Nanobody variants against a YokE-like PH domain protein

The target is a YokE-like PH domain-containing protein from Enterococcus asini, and the sequence used may be one domain of it. The site is a mostly helical surface, mixing nonpolar and polar side chains, with neighboring loops and part of a strand.

Target sequence: MENVTDFQQVFSPTQQFLLLQAYVDQVLTEAELLNFSLLETTDQVPVVFYSKGMLVITPAVDFDQFSHAFYPAKDLGLRQAQEKLEITASTGHWELAFQDEAEARQMKADLTYLLQQTAEQ

Starting nanobody sequence: QWQLVESGGGLVQAGGSLRLSCTASGFTISGLLLGWYRQTAGNEREWVAFIFRGDFSAYADSVKGRFTISRDNAKNTVYLQMNSLKPEDTAVYYCAAIDTSRGRFSWGQGTPVTVSS

In silico complex, binder last:
Amino acid sequence: MENVTDFQQVFSPTQQFLLLQAYVDQVLTEAELLNFSLLETTDQVPVVFYSKGMLVITPAVDFDQFSHAFYPAKDLGLRQAQEKLEITASTGHWELAFQDEAEARQMKADLTYLLQQTAEQ
Amino acid sequence: QWQLVESGGGLVQAGGSLRLSCTASGFTISGLLLGWYRQTAGNEREWVAFIFRGDFSAYADSVKGRFTISRDNAKNTVYLQMNSLKPEDTAVYYCAAIDTSRGRFSWGQGTPVTVSS
């Protein structure tokens, strides 16, 4: 009835998140998938932190295709301001927001540990 | 040429079981997100299950605990084991292979499942 090229799919928010996760699964190695964080910036940009650095992911409007930009761990700075965490690189900056200051502090510590292990290699 | 061919559908009594299969040709499934959807007349396709490269799976609430998605990369095949079937599971079932880097969703022709009371 329908073929692989003629169908336009409208995806629910749950499906959109699963498709985003599938892209991350497709891009990271099996070893990298053991320890990574998929987060969303305050302006709703998906970001992935993993052993080598950070991916900034760009979903297509239809959520049927994804691409990314890569920022190596040694190019990244993390700065906490209350319940927010600012991420800086030589060519960009991003902001994460958390429920409270303690959550932001914990996330900063977790990401610093993850990124520092890559930078020491 | 990429093709997906579903099989294993049919008529089954409520409470029964069916195992659907979907075999890919022209491409390898091992690095792709694989899934099952279903469609009843007059409705949009409903997501049923996904299986990821590392065999992590996710299910719609309506089938959780009753259906199991799996795959065999050596046979280039994805499966849907459907247990404790209900009349509400009556639908045409479609498998999907999804390459999110290229924006390609590949669908099979569908296999009809009818669950009678």
């Amino acid at each position: 009835m329908e073929n692989v090229t003629d169908f336009q799919q409208v995806f629910s928010p749950t499906q959109q998140f699963l498709l985003l996760q599938a892209y991350v699964d497709q891009v990271l190695t099996e070893a990298e998938l053991l320890n990574f964080s998929l987060l969303e910036t305050t302006d709703q940009v998906p970001v992935v932190f993993y052993s080598k650095g950070m991916l900034v992911i760009t979903p297509a409007v239809d959520f049927d295709q994804f691409s990314h930009a890569f920022y190596p761990a040694k190019d990244l700075g993390l700065r906490q301001a209350q319940e927010k965490l600012e991420i800086t690189a030589s060519t960009g900056h991003w902001e994460l927001a958390f429920q409270d200051e303690a959550e932001a502090r914990q996330m900063k510590a977790d990401l610093t540990y993850l990124l520092q292990q890559t930078a020491e290699q | 040429q990429w093709q997906l061919v579903e099989s294993g559908g049919g008529l089954v009594q409520a409470g029964g079981s069916l195992r659907l299969s979907c075999t890919a040709s022209g491409f390898t499934i091992s690095g792709l997100l694989l899934g099952w959807y279903r469609q009843t007349a007059g409705n949009e396709r409903e997501w049923v299950a996904f299986i990821f490269r590392g065999d992590f799976s996710a299910y719609a609430d309506s089938v959780k605990g009753r259906f199991t998605i799996s795959r065999d990369n050596a046979k280039n095949t994805v499966y849907l084991q459907m247990n404790s079937l209900k009349p509400e599971d009556t639908a045409v079932y479609y498998c999907a292979a999804i390459d999110t880097s290229r924006g390609r969703f590949s669908w099979g022709q569908g296999t009809p499942v009818t669950v009678s009371s």

All structures and outcomes here come from computer prediction, with nothing measured in an experiment. Residues are numbered sequentially along each chain, without an antibody numbering scheme. Each variant is made from, and compared with, the best design so far, called the template.

At the start, the binder's framework and its CDR1 and CDR2 loops meet the target's helical stretch from Gln15 to Asp25, while CDR3 reaches target Gln26 and the segment from Asp64 to Phe66.

What happens with Gly103→Arg and Ser106→Arg together in CDR3, where the glycine grazes target Asp64 and Gln65 and the serine grazes target Val4? Predicted binding is greatly reduced, and the binder can no longer be placed reliably. Two long, charged side chains may be hard to accommodate, but their effects cannot be separated here.

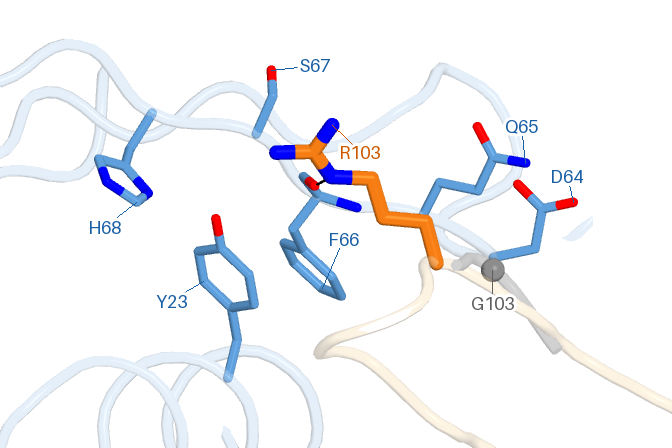
Gly103→Arg, with the old side chain in gray, the new one in orange, and target Tyr23, Asp64, Gln65 and Phe66 in blue. Dashes in these pictures mark polar contacts in a single prediction; a bond that most other predictions lack is treated as absent in the text.

What does Phe105→Arg do to a CDR3 position whose ring rests against target Phe11, Leu19 and Asp64? The edit is predicted to diminish binding. No dependable arrangement of the complex emerges, but a charged side chain is probably a poor substitute for a ring beside two nonpolar residues, even with an aspartate nearby.

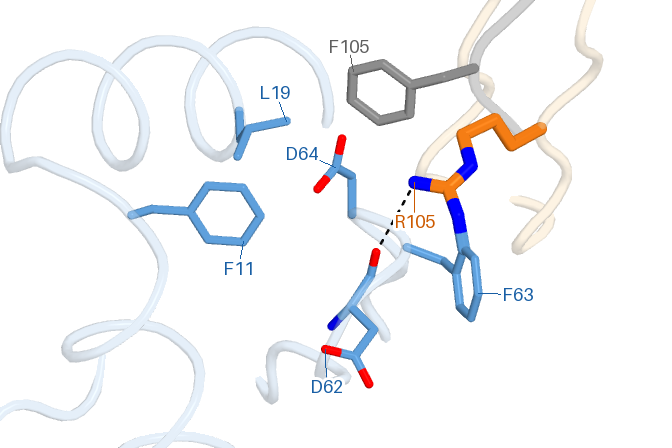
Phe105→Arg beside target Phe11, Leu19, Phe63 and Asp64.

How does Gly103→Val fare alone, at the binder glycine that brushes target Asp64 and Gln65? It is computed to be strongly unfavorable, leaving the binder's placement uncertain. Even an uncharged replacement is costly, which suggests that this part of CDR3 needs glycine's small size or backbone freedom.

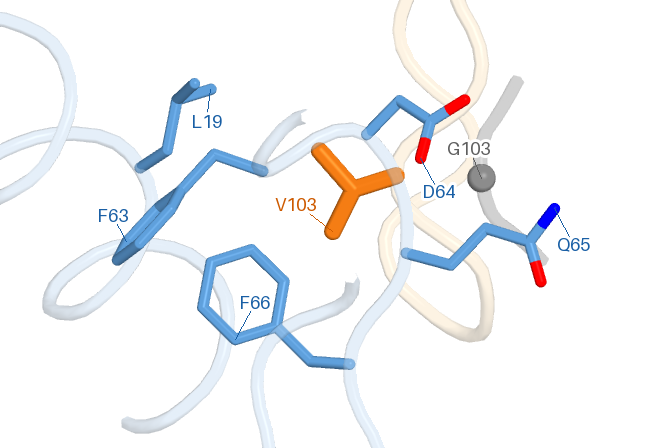
Gly103→Val near target Phe63, Asp64, Gln65 and Phe66.

What follows from Phe52→Tyr in CDR2, where the ring lies on target Leu18, Gln21 and Ala22? Predicted binding is sharply reduced, and the new contacts cannot be read with confidence. Tyrosine adds only a hydroxyl, so the ring may sit too snugly against the helix to admit an extra polar group.

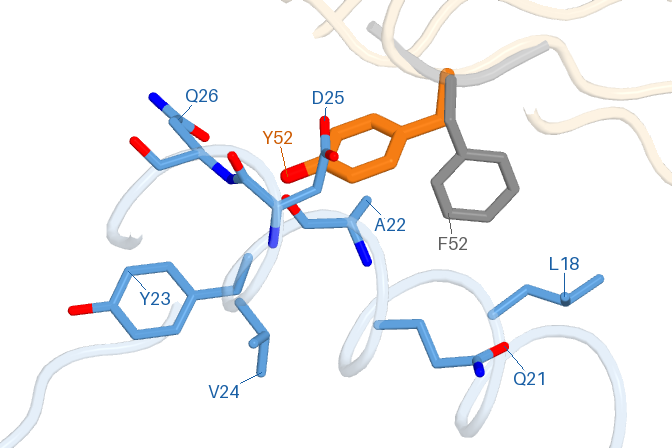
Phe52→Tyr laid onto the template's pose, with target Leu18, Gln21, Ala22 and Asp25.

What is the effect of Leu33→Lys, at a CDR1 residue that leans on target Ala22? It is predicted to diminish binding greatly, and no reliable complex results. Alanine's methyl group offers nothing to offset a charge, so the likely cost is drawing lysine out of water into a nonpolar contact.

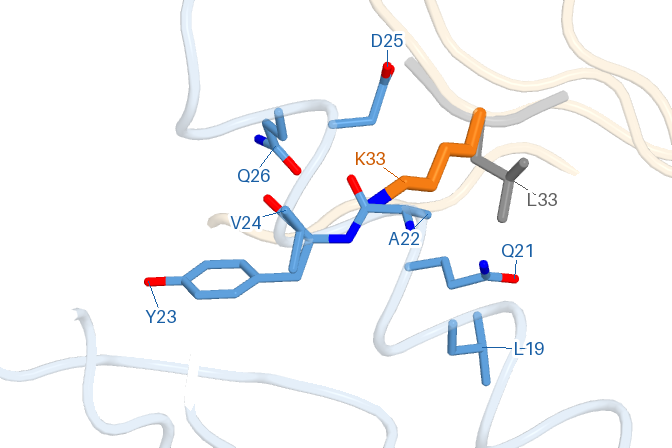
Binder Leu33→Lys overlaid on the template's pose, near target Leu19, Ala22 and Gln26.

How does the binder respond to Phe50→Leu, where the CDR2 ring presses on target Leu18? The edit is computed to be unfavorable, with no trustworthy placement on the target. Leucine is also nonpolar, so the size or flat face of the ring probably matters.

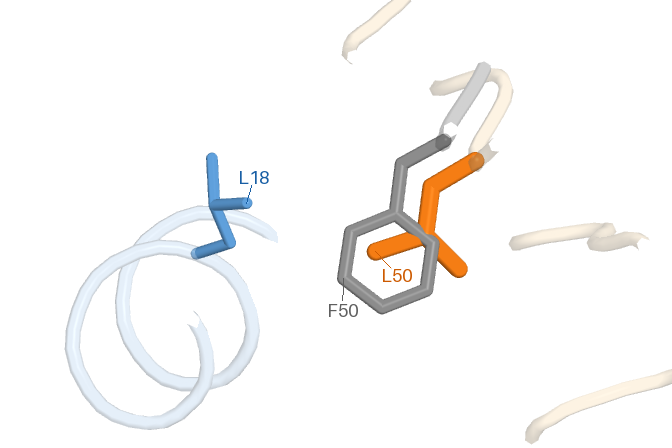
Phe50→Leu next to target Leu18.

What about Gly31→Arg in CDR1 together with Thr100→Leu in CDR3? The glycine just reaches target Gln26. The threonine sits against target Tyr23 and Phe66, hydrogen bonds to Gln26 through both side chain and backbone, and pairs its backbone with that of Phe66. Predicted binding is improved, and both edits enter the template.

Binder Arg31 still only skims Gln26. Leu100 gives up the side-chain hydrogen bond but keeps the other contacts and adds target Leu19 and Ala22. Elsewhere, binder Phe50 reaches target Leu19, and the backbone of binder Ile98 bonds to Gln26. Fuller nonpolar packing by leucine is a plausible explanation, though neither edit is tested alone.

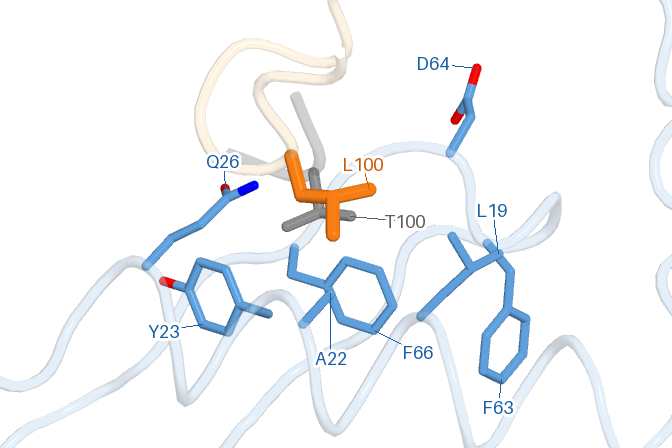
Thr100→Leu among target Leu19, Ala22, Tyr23, Gln26 and Phe66.

What comes of Phe56→Arg, at a CDR2 position with no lasting target contact? Predicted binding is essentially unchanged, and the template keeps phenylalanine. Arginine finds no consistent partner either, which probably explains why so different a side chain is tolerated.

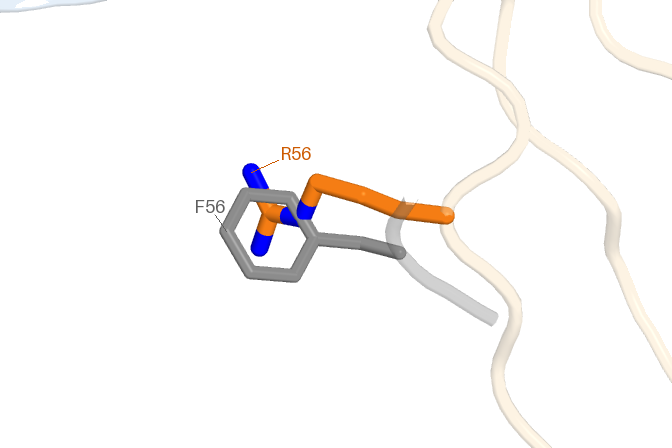
Phe56→Arg, with no target residue close enough to be drawn.

How does Ala58→Met play out, where the CDR2 alanine touches target Leu18? It is predicted to diminish binding. Methionine reaches both Gln15 and Leu18 of the target, but binder Trp47, Phe52 and Leu100 lose their respective contacts with target Leu18, Gln21 and Leu19. The longer side chain seems to gain its contact by disturbing the surrounding fit.

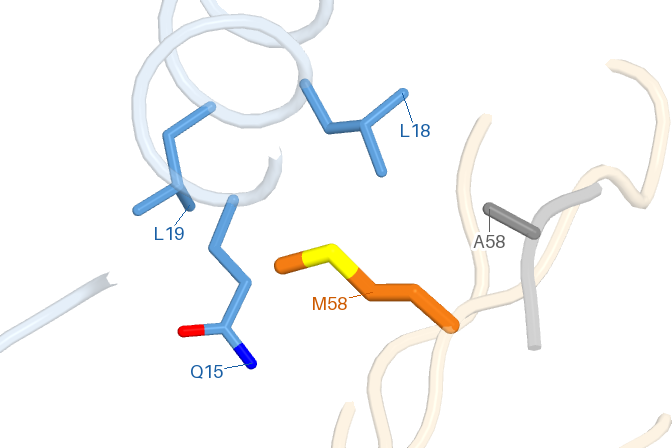
Ala58→Met beside target Gln15, Leu18 and Leu19.

What happens with Leu100→Tyr, given that the binder's leucine nestles among target Leu19, Ala22, Tyr23 and Phe66 and makes backbone hydrogen bonds to Gln26 and Phe66? Predicted binding is greatly reduced, and the geometry of the complex becomes uncertain. A rigid ring with a polar tip may be too large for this space.

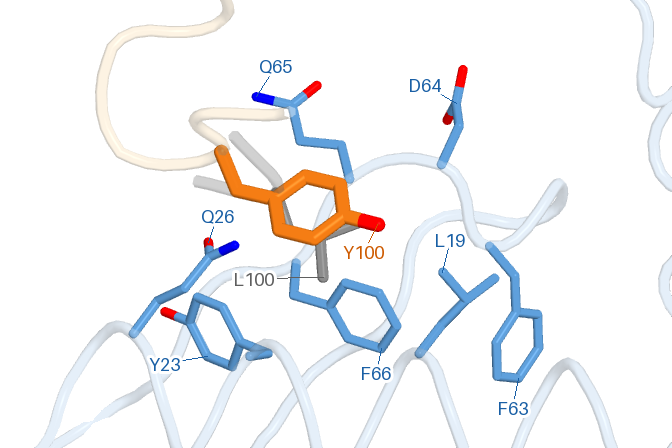
Leu100→Tyr laid onto the template's pose, with target Leu19, Tyr23, Gln26 and Phe66.

And Leu100→Val, within the same cluster of target residues? This is computed to be strongly unfavorable, with no reliable placement. Valine probably falls short of leucine's reach. It resembles the original threonine in shape, but lacks the hydroxyl that bonds to target Gln26, so it may offer neither residue's advantage.

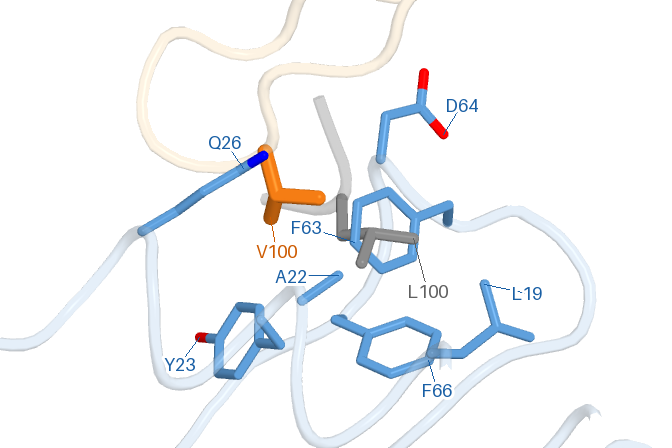
Leu100→Val amid target Leu19, Ala22, Tyr23 and Phe66.

What does Leu100→Gly do at that same CDR3 contact? It is predicted to diminish binding severely, again without a dependable structure. Glycine removes the packing side chain and may loosen the loop. Taken together, the variants suggest that this space is selective for size and shape, with leucine the closest match tried.

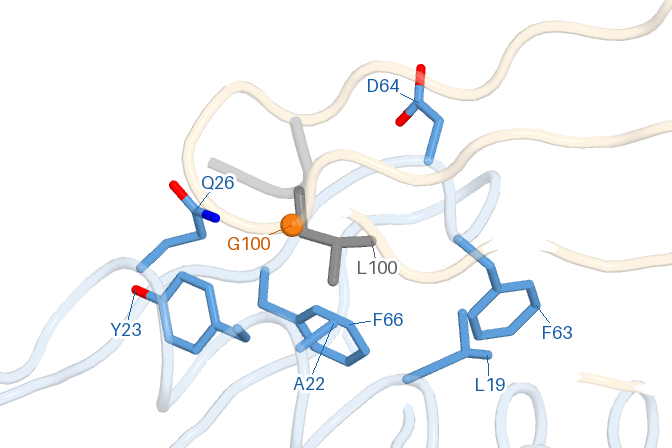
Leu100→Gly with target Leu19, Ala22, Tyr23 and Phe66.

How does Gly54→Leu fare in CDR2, where the glycine makes only glancing contact with target Asp25? It is predicted to boost binding and is carried forward. The leucine lies against target Glu30 and Leu33. It probably extends the interface by covering the target's leucine and the carbon portion of the glutamate.

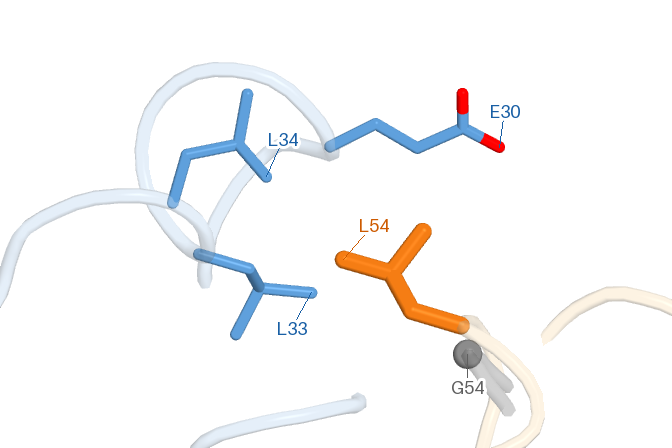
Gly54→Leu near target Glu30, Leu33 and Leu34.

What results from combining Phe52→Tyr with Phe105→His? In this template, binder Phe52 covers target Leu18, Gln21, Ala22 and Asp25, while binder Phe105 meets target Phe11 and Asp64 and bonds through its backbone to Asn3. Predicted binding is sharply reduced, and the binder has no well-defined position. The tyrosine could account for this, given its effect alone on an earlier template, so the histidine's share is unknown.

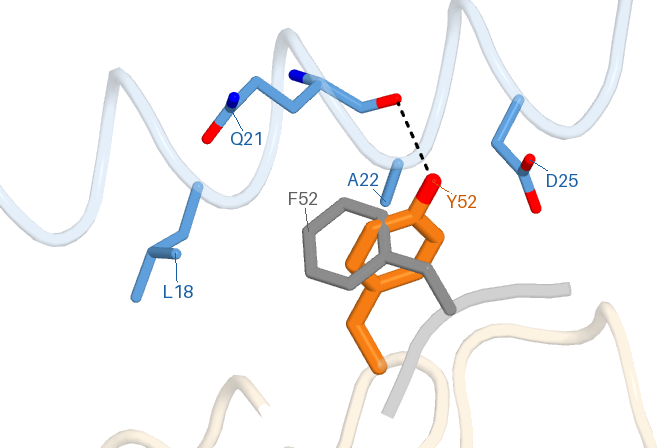
Phe52→Tyr beside target Leu18, Gln21, Ala22 and Asp25.

What does Phe56→Arg do with Leu54 now nearby in CDR2, and the phenylalanine still without a regular target partner? Predicted binding is about the same, so the edit is not kept. This time arginine forms a hydrogen bond to target Gln21. Such a bond may add little if it merely replaces bonds that both groups would make with water.

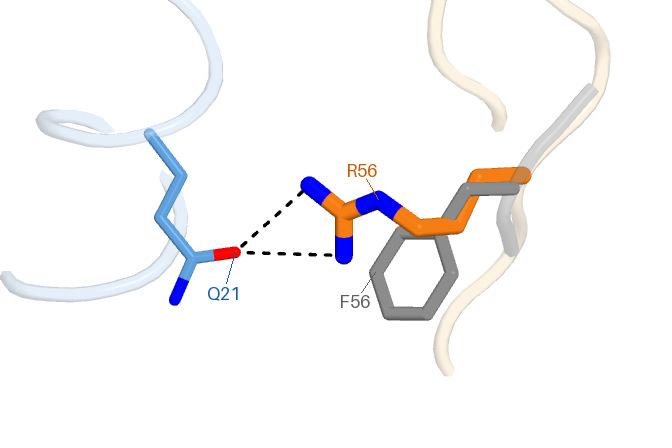
Phe56→Arg next to target Gln21.

What is the effect of Ser101→Pro in CDR3, where the serine's backbone hydrogen bonds to target Gln65? The edit is computed to be favorable and joins the template. Proline retains that bond and settles against target Tyr23 and Gln26, although binder Leu100 loses some packing against Gln26. The ring likely supplies useful nonpolar surface and may also steady the loop.

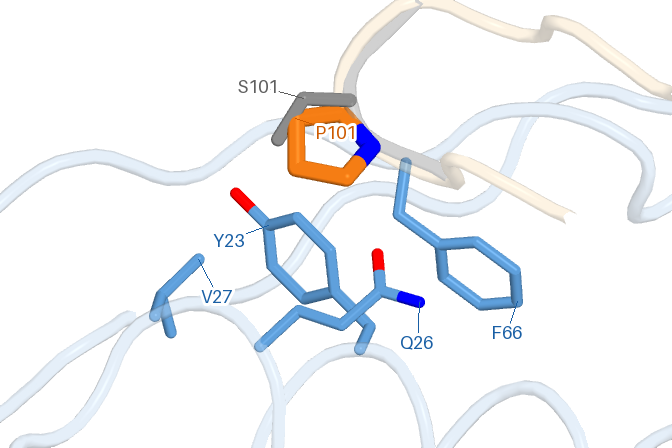
Ser101→Pro among target Tyr23, Gln26, Val27 and Phe66.

How do Arg31→Ala and Arg53→Tyr behave together? Binder Arg31 lightly touches target Gln26, while Arg53 in CDR2 lies along target Asp25, bonds to it through its own backbone, and hydrogen bonds to the backbones of Asp25 and Leu28. The pair is predicted to diminish binding greatly.

Ala31 keeps the faint contact. Tyr53 rests on target Asp25, Glu30 and Leu33 but makes none of those hydrogen bonds. Binder Phe52 also parts from Asp25, and binder Leu54 from Glu30. Losing the bonds of Arg53 is the likelier cause, although the two edits are not separated.

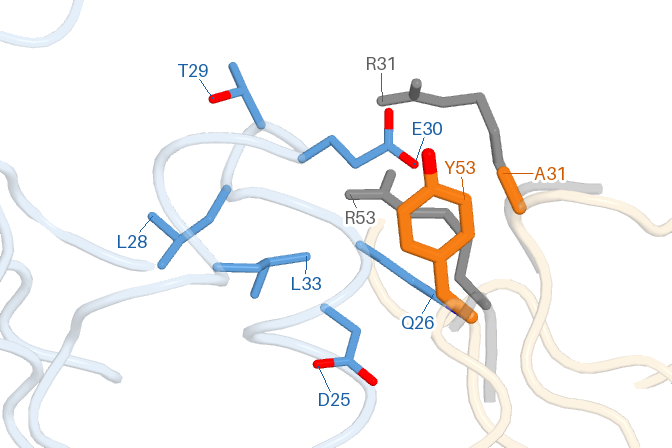
Arg53→Tyr and Arg31→Ala with target Asp25, Gln26, Leu28, Glu30 and Leu33.

What about Ile98→Thr with Phe105→Arg in CDR3, where the isoleucine's backbone bonds to target Gln26 and the ring contacts target Phe11 and Asp64? The combination is computed to be strongly unfavorable, and the binder shifts on the target.

Thr98 keeps the backbone bond, and both new residues, along with binder Phe50, now meet target Phe63. Binder Arg31 gains a backbone bond to Gln26, but binder Trp47 leaves target Leu18, and Arg53 trades two hydrogen bonds with target Asp25 for a salt bridge. The new contacts apparently fail to compensate. Phe105→Arg probably contributes, being unfavorable alone on an earlier template, while the threonine's role is unresolved.

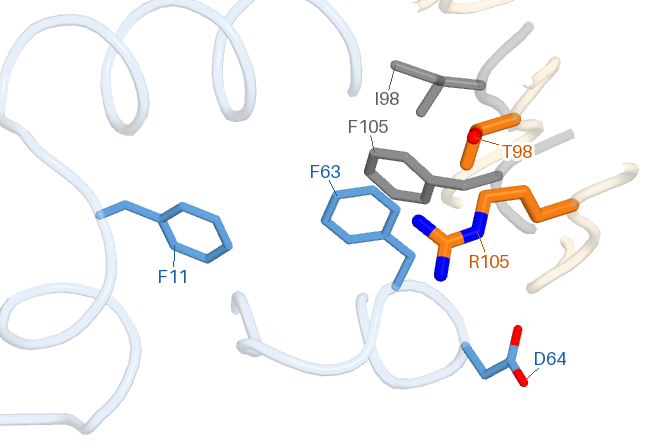
Phe105→Arg and Ile98→Thr near target Phe11, Phe63 and Asp64.

The best design overall carries Gly31→Arg, Gly54→Leu, Thr100→Leu and Ser101→Pro. Its predicted binding is greatly improved over the start, and its interface is modelled with confidence.

Final sequence: QWQLVESGGGLVQAGGSLRLSCTASGFTISRLLLGWYRQTAGNEREWVAFIFRLDFSAYADSVKGRFTISRDNAKNTVYLQMNSLKPEDTAVYYCAAIDLPRGRFSWGQGTPVTVSS

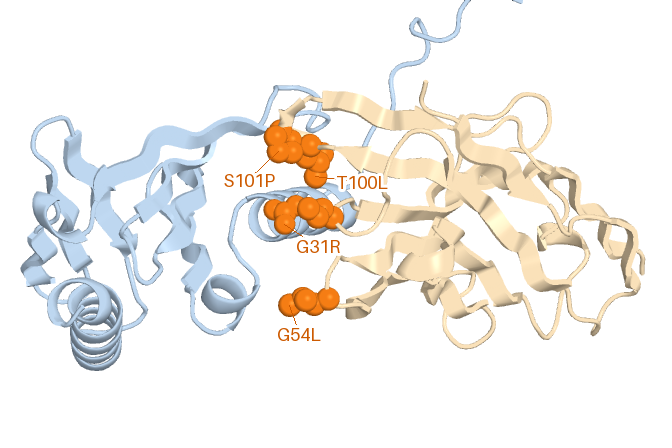
The whole final complex, with the target in pale blue, the binder in pale orange, and side chains that differ from the start as orange spheres.

What does this target want from a binder? The predictions favor closely fitted nonpolar side chains over target Leu18, Leu19, Ala22 and Tyr23. On the binder, that means leucine at 33 and 100, phenylalanine at 50 and 52, proline at 101, and a small alanine at 58. They also favor binder Phe105 against target Phe11, and binder Leu54 reaching target Glu30 and Leu33. The polar anchors appear to be binder Arg53, bonded to the target backbone at Asp25 and Leu28, and the CDR3 backbone, bonded to target Gln26, Gln65 and Phe66.

The predictions disfavor positive charge at binder positions 33 and 105, a hydroxyl on the ring at 52, extra bulk at 58 or 103, and a smaller or bulkier substitute for Leu100. Position 56 accepts either residue tried. Added contacts seem to help most when they extend the nonpolar packing and preserve the backbone hydrogen bonds around it.